Designing a nanobody against a Ner winged helix-turn-helix domain

This site posed a problem of mixed chemistry: a binder had to cover greasy side chains while accommodating the charges around them. The target was a Ner winged helix-turn-helix DNA-binding domain-containing protein from Acetobacteraceae. Its helices presented Tyr21, Val27, Ile31 and Leu58 alongside polar Gln30, acidic Glu16 and Glu57, and basic Lys19, Arg20 and Lys54, while a loop added Glu60.

Target sequence: MARKPCGMHPEDIKAEIRKRYGSLSSVSEQIGMGKNAISNIISRPDYSIAGEKKVAELLEREPYDVWPDRYHADGSPVSRVADRTPTRKVPADLRAKGAAA

Starting nanobody: QVQLQESGGGLVMTGGSLRLSCAVSGRLRNLKRVAWFRQAPGKEREFVSGMLVKFGLIYSADSVKDRFTISRDKTKNTVYLQMNSLKPEDTAVYYCAAPSRLSIGYPGSPEGYDYWGQGTQVTVSS

Modelled complex:
Amino acid sequence: MARKPCGMHPEDIKAEIRKRYGSLSSVSEQIGMGKNAISNIISRPDYSIAGEKKVAELLEREPYDVWPDRYHADGSPVSRVADRTPTRKVPADLRAKGAAA
Amino acid sequence: QVQLQESGGGLVMTGGSLRLSCAVSGRLRNLKRVAWFRQAPGKEREFVSGMLVKFGLIYSADSVKDRFTISRDKTKNTVYLQMNSLKPEDTAVYYCAAPSRLSIGYPGSPEGYDYWGQGTQVTVSS
Repeated sequence: MARKPCGMHPEDIKAEIRKRYGSLSSVSEQIGMGKNAISNIISRPDYSIAGEKKVAELLEREPYDVWPDRYHADGSPVSRVADRTPTRKVPADLRAKGAAA
Repeated sequence: QVQLQESGGGLVMTGGSLRLSCAVSGRLRNLKRVAWFRQAPGKEREFVSGMLVKFGLIYSADSVKDRFTISRDKTKNTVYLQMNSLKPEDTAVYYCAAPSRLSIGYPGSPEGYDYWGQGTQVTVSS
């Protein structure tokens, strides 16, 4: 049985990235995202799951260790606020199929 | 286990340029990071420039960021340090370093690295 980690405070995440690599905007652009993406990922839980994975890699941690409230212990993401039925089956017409469009 | 071999050091005049090479055993893509450090006589090893391999993310010490550029050649499994506008204070033994899977230290600190080359001497004369 693994303990739930404490996670990282948003300001500690920012400080750690700056200490390791430099400004958030420069790091964000160098890893292929918009200049504000890292800041948005830190402040907005529903912004980008793929971006959270990249930020966790910058910190050399698993996403669950950084954001224990955004992930289950098995590493799968918790349903976001944008998922209209986070603990129930999602009706087929509400799935995020339109992301490909 | 990873082996690193530096080359390209030598004697150069102030204002000159050198390119250092770090040959990596195995595949470069299997490394999390590669970094260059340097050590002048009587001083501690200091961070110069590093790369997070997956992203190609470059980070460098402020003292060299405008003059030194880290790069790589993935097909040759080699990392480079292009050093321009060299100054006498750049005189040092330059080391290439990489972490193990278990490394937990900072990318800009020697404690973040477990594998080190033997070093190559760079001497900058007036």

Residues are numbered sequentially along each chain, without an antibody numbering scheme. All structures were predicted and all binding outcomes computed from them, so nothing here was measured.

At the start, the binder's CDR1 faced target Glu60, CDR2 covered the hydrophobic patch, and CDR3 lay against target Glu16, Lys19, Arg20 and Tyr21. Each trial made replacements in the current lead, the best design up to that point.

1. The predicted affinity conferred by F55L/I104R exceeded that of the starting design. In CDR2, Leu55 packed against target Ile31, Lys54, Glu57 and Leu58, as phenylalanine had, and binder Leu52 newly reached target Leu58. CDR3 position 104 made no lasting contact before or after. Leucine may have fitted better, or arginine may have attracted the target's acids from a distance. Both replacements were carried forward.

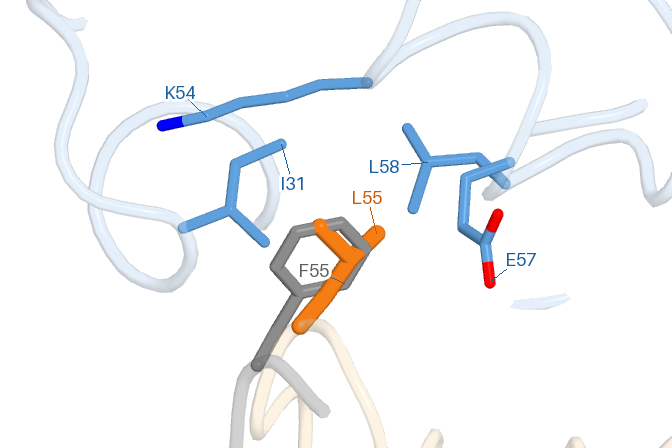
F55L is shown with target Ile31, Lys54, Glu57 and Leu58, with the old side chain gray, the new one orange and target residues blue. Throughout, dashed lines are the polar contacts of just the one model drawn; a bond that most other predictions lack is treated as absent in the text.

2. The R33H/L52Y variant was predicted to bind much less tightly than the current lead. In CDR1, His33 touched target Tyr21 but replaced a salt bridge to Glu60 with a hydrogen bond, a plausible cost of using a mostly uncharged side chain. In CDR2, Tyr52 kept target Leu58 and traded Tyr21 for Glu57, while binder Leu57 lost target Ile31.

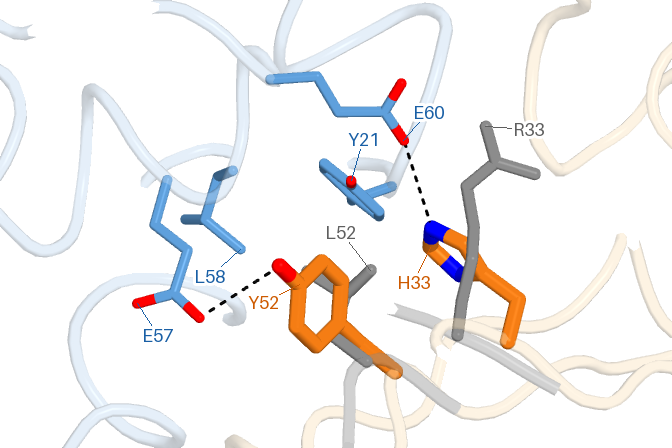
R33H and L52Y are shown with target Tyr21, Glu57, Leu58 and Glu60.

3. The R33H/I58T variant, going by the prediction, may well have bound far more weakly than the current lead. CDR2 Thr58 preserved a backbone hydrogen bond to target Gln30. His33 hydrogen-bonded to target Glu60, but the salt bridges to that acid from binder positions 32 and 33 both disappeared, as did the hydrogen bond from binder Tyr106 to target Glu16.

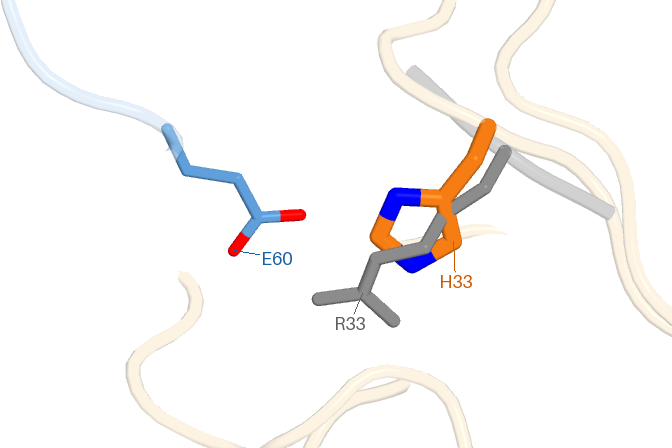
R33H is shown with target Glu60.

4. L57P/Y106F, compared with the current lead, was predicted to reduce affinity sharply. CDR2 Leu57 had nestled among target Tyr21, Val27, Gln30 and Ile31, whereas proline only grazed Gln30. CDR3 Phe106 still lay against target Lys19 and Arg20 but lacked the hydroxyl for hydrogen bonding. The nanobody shifted and lost its backbone bond to target Gln30, perhaps because proline constrained the loop.

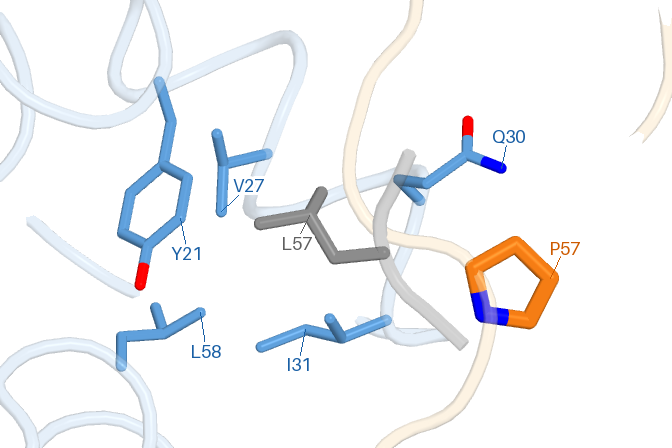
L57P is shown with target Tyr21, Val27, Gln30, Ile31 and Leu58.

5. R33H/L57S was expected to be highly detrimental to binding relative to the current lead. The complex could not be modelled reliably, so the new contacts were unknown. Removing a charge beside target Glu60 and putting small, polar serine on the hydrophobic patch could each have contributed.

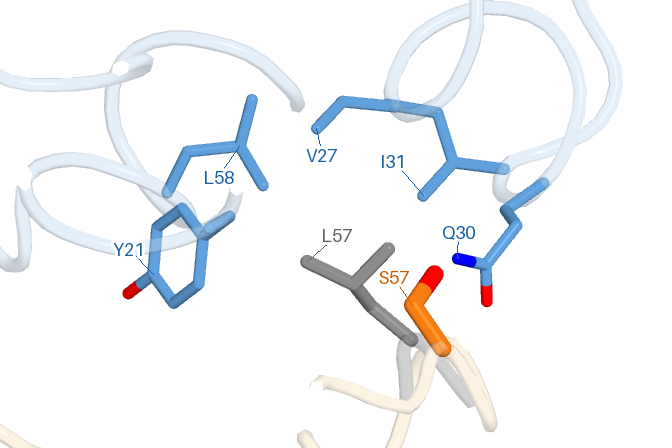
L57S, overlaid on the earlier design's pose, is shown with target Tyr21, Val27, Gln30, Ile31 and Leu58.

6. After K32H/I58N, modelled binding fell below that of the current lead. CDR1 Lys32 had packed against target Glu60 and formed a salt bridge, but histidine scarcely reached it. Binder Tyr106 also lost its hydrogen bond to target Glu16. Since Asn58 kept the backbone bond to target Gln30, the missing charge seemed the likelier cause.

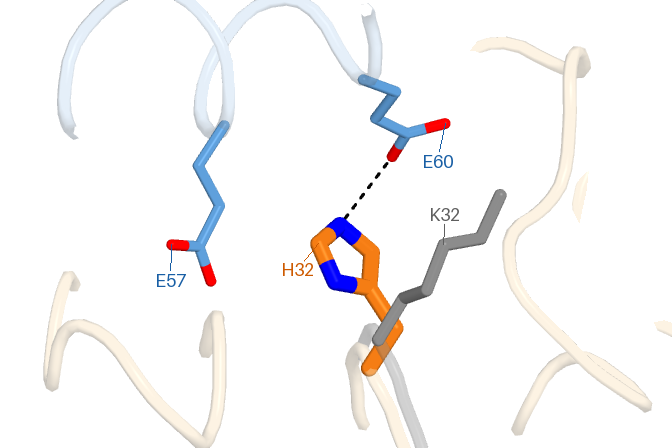
K32H is shown with target Glu57 and Glu60.

7. The predicted affinity conferred by L52K/G108R surpassed that of the current lead. Lys52 gave up target Leu58 but still packed against Tyr21, formed salt bridges with Glu57 and Glu60, and hydrogen-bonded to the Glu57 backbone. Lysine's hydrocarbon stem and charged tip apparently suited this boundary between greasy and acidic surface. In CDR3, Arg108 hydrogen-bonded to the backbone of target Arg20 and Tyr21, where glycine had made no steady contact. Either could have supplied the gain, and both entered the current lead.

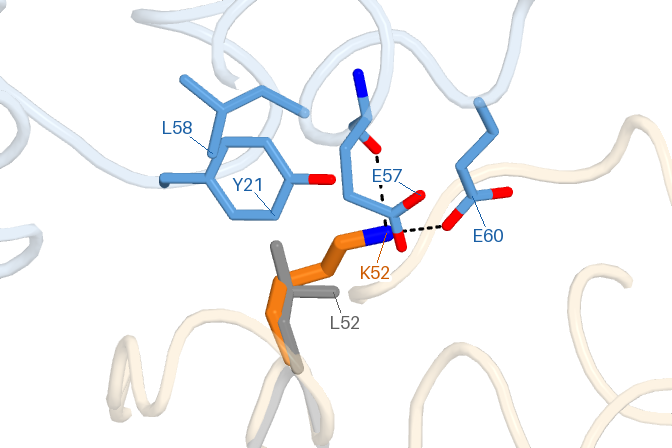
L52K is shown with target Tyr21, Glu57, Leu58 and Glu60.

8. The R33H/L102R variant was computed to bind less tightly than the current lead. CDR3 position 102 stayed clear of the target with either residue. His33 hardly met target Glu60, binder Lys32 also lost its salt bridge there, and Lys52 lost its bond to the target Glu57 backbone. Arg33 thus seemed to support its neighbors' contacts too.

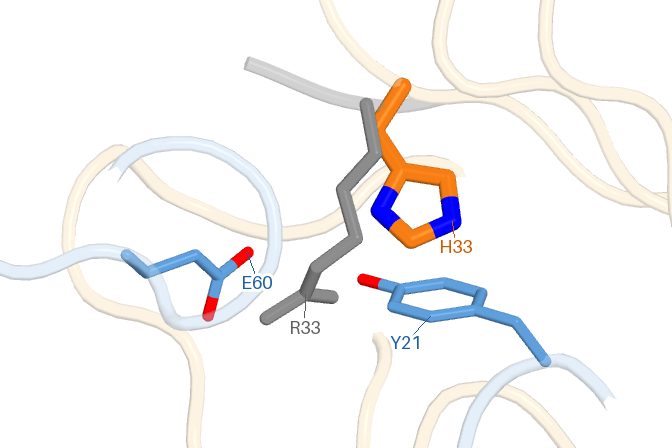
R33H is shown with target Tyr21 and Glu60.

9. The R29S/L102R variant may well have bound as tightly as the current lead, according to the model, and was not retained. Neither CDR1 position 29 nor position 102 engaged the target before or after. This tolerance of Arg102 pointed to His33 as the liability in the previous trial.

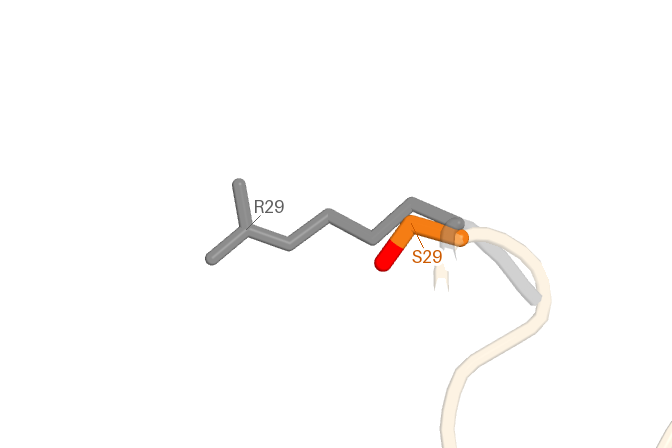
R29S is shown, with no target residue close enough to be drawn.

10. K32R/L55F, compared with the current lead, was predicted to reduce affinity. Arg32 kept the salt bridge to target Glu60, and Phe55 touched the same target residues as leucine. Binder Lys54 gained packing against target Glu57, but binder Lys52 left target Tyr21. The larger ring may have disturbed nearby packing, though the contacts gave no firm explanation.

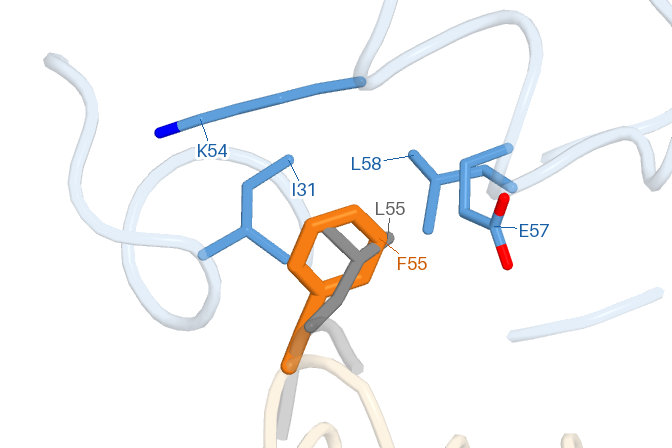
L55F is shown with target Ile31, Lys54, Glu57 and Leu58.

11. K32R/Y106K was expected to be neutral for binding, and the current lead stayed. Arg32 touched target Glu60 without a salt bridge, and Lys106 abandoned tyrosine's contacts with target Glu16, Lys19 and Arg20. New contacts may have compensated: binder Arg104 and the Gly105 backbone reached target Glu60, and binder Arg108 packed against target Arg20 while losing its bond to Tyr21.

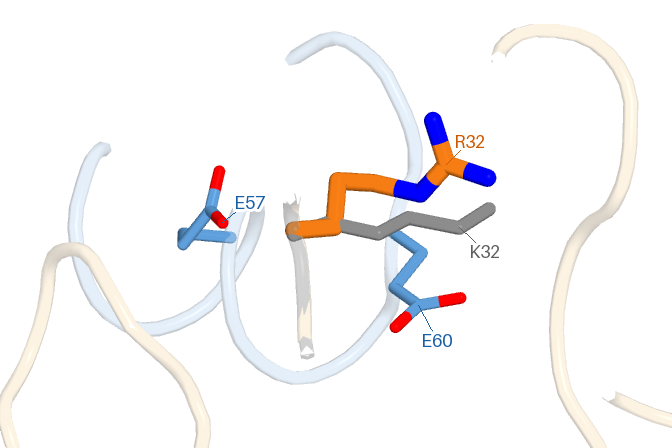
K32R is shown with target Glu57 and Glu60.

12. After K32R/L57F, predicted binding was weaker than for the current lead. Arg32 retained the salt bridge to target Glu60. Phe57 reached target Leu58 instead of Ile31, and binder Leu55 lost Ile31 too. Although binder Lys52 and Arg108 gained some packing, the ring seemed a poorer fit to the patch than leucine.

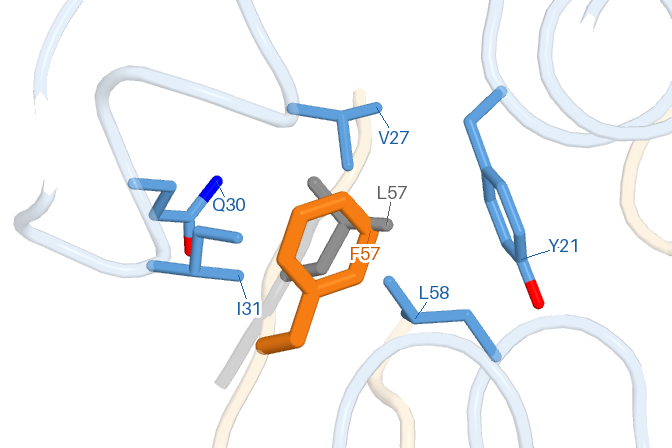
L57F is shown with target Tyr21, Val27, Gln30, Ile31 and Leu58.

13. The computed affinity conferred by L57I/Y106K trailed that of the current lead. Ile57 kept target Tyr21, Gln30 and Ile31 but missed Val27. Lys106 again made no lasting contact, and the binder's Gly105 backbone again found target Glu60. Because Y106K had been tolerated in trial 11, isoleucine's different branching was the likelier cost.

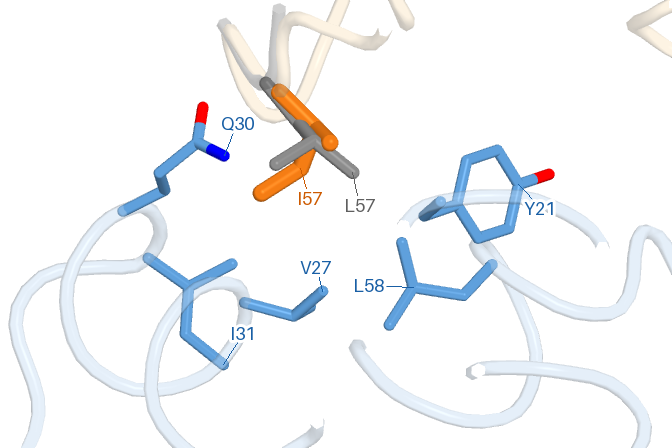
L57I is shown with target Tyr21, Val27, Gln30, Ile31 and Leu58.

14. The K52Y/Y59W variant was predicted to bind far less tightly than the current lead. Tyr52 kept the bond to the target Glu57 backbone and touched Leu58, but forfeited Tyr21 and both salt bridges. CDR2 Trp59 packed against target Tyr21 as tyrosine had. Binder Leu55 lost target Ile31 and Lys54, suggesting that crowding compounded the loss of charge.

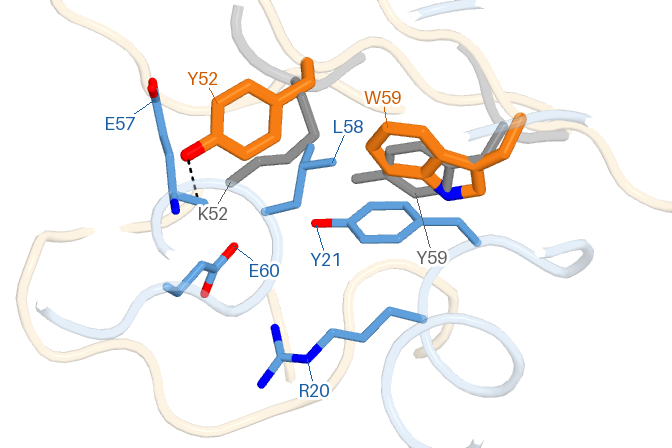
K52Y and Y59W are shown with target Arg20, Tyr21, Glu57, Leu58 and Glu60.

15. The L57A/I58F variant, as modelled, may well have bound more weakly than the current lead. Ala57 only brushed target Gln30 and Ile31, presumably being too short to fill leucine's place. Phe58 kept the backbone bond to target Gln30 and added packing there, apparently without making up the difference.

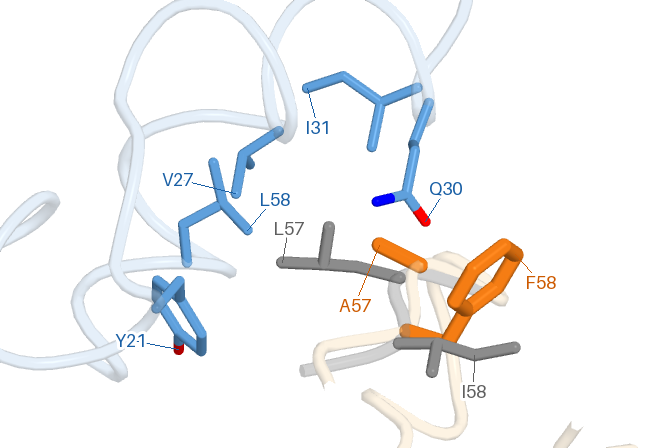
L57A and I58F are shown with target Tyr21, Val27, Gln30, Ile31 and Leu58.

16. L57R/R104K, compared with the current lead, was predicted to reduce affinity greatly. No trustworthy binding arrangement emerged. The replacement at position 104 conserved charge at a residue without steady contacts, so forcing arginine into the target's hydrophobic patch was the more plausible cause.

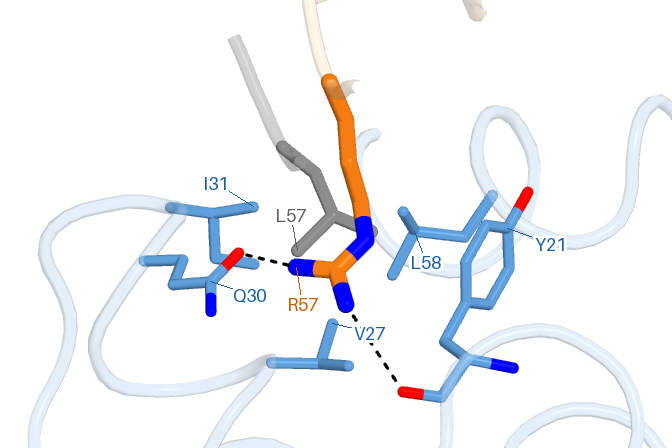
L57R is shown with target Tyr21, Val27, Gln30, Ile31 and Leu58.

17. Y106K/R108S was expected to be detrimental to binding relative to the current lead. Neither new residue held on to the target, so tyrosine's contacts vanished along with arginine's bonds to the backbone of target Arg20 and Tyr21. Comparison with trial 11 suggested that Arg108 mattered, at least when Tyr106 was absent.

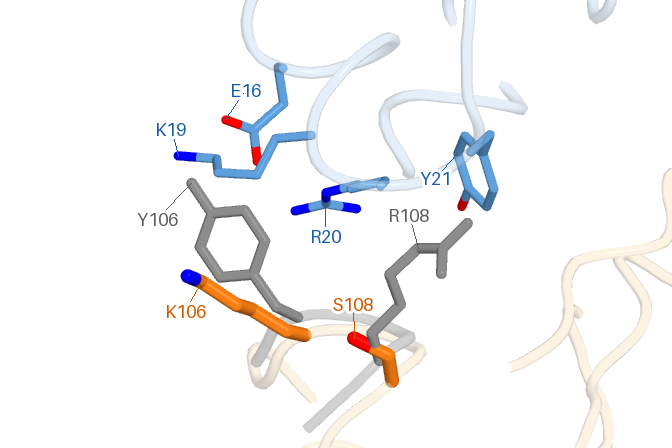
Y106K and R108S are shown with target Glu16, Lys19, Arg20 and Tyr21.

The best design overall came from trial 7 and carried L52K/F55L/I104R/G108R. Its interface was modelled with confidence, and its predicted binding exceeded that of the starting nanobody.

Final nanobody: QVQLQESGGGLVMTGGSLRLSCAVSGRLRNLKRVAWFRQAPGKEREFVSGMKVKLGLIYSADSVKDRFTISRDKTKNTVYLQMNSLKPEDTAVYYCAAPSRLSRGYPRSPEGYDYWGQGTQVTVSS

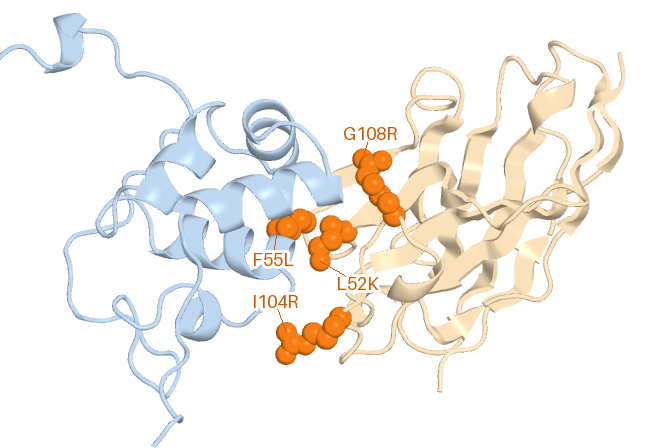
The final complex is shown with the target pale blue, the binder pale orange and side chains that differ from the start as orange spheres.

For this target, the predictions favored a fitted hydrophobic center bordered by positive charge. Binder Leu57 suited target Tyr21, Val27, Gln30 and Ile31, with Leu55 beside it on target Ile31 and Leu58. Binder Lys32, Arg33 and Lys52 paired with target Glu60, and Lys52 also with Glu57. Along target Arg20 and Tyr21, the favored design used Arg108 for backbone hydrogen bonds and Pro107 and Tyr59 for packing, while Tyr106 contributed contacts but was replaceable in one setting. Binder position 58 bonded through its backbone, although no variant there improved on isoleucine.

The predictions argued against histidine at binder positions 32 and 33, tyrosine at 52, serine at 108, a return to phenylalanine at 55, and every alternative tried at 57. Because replacements came in pairs, these individual preferences remained inferences.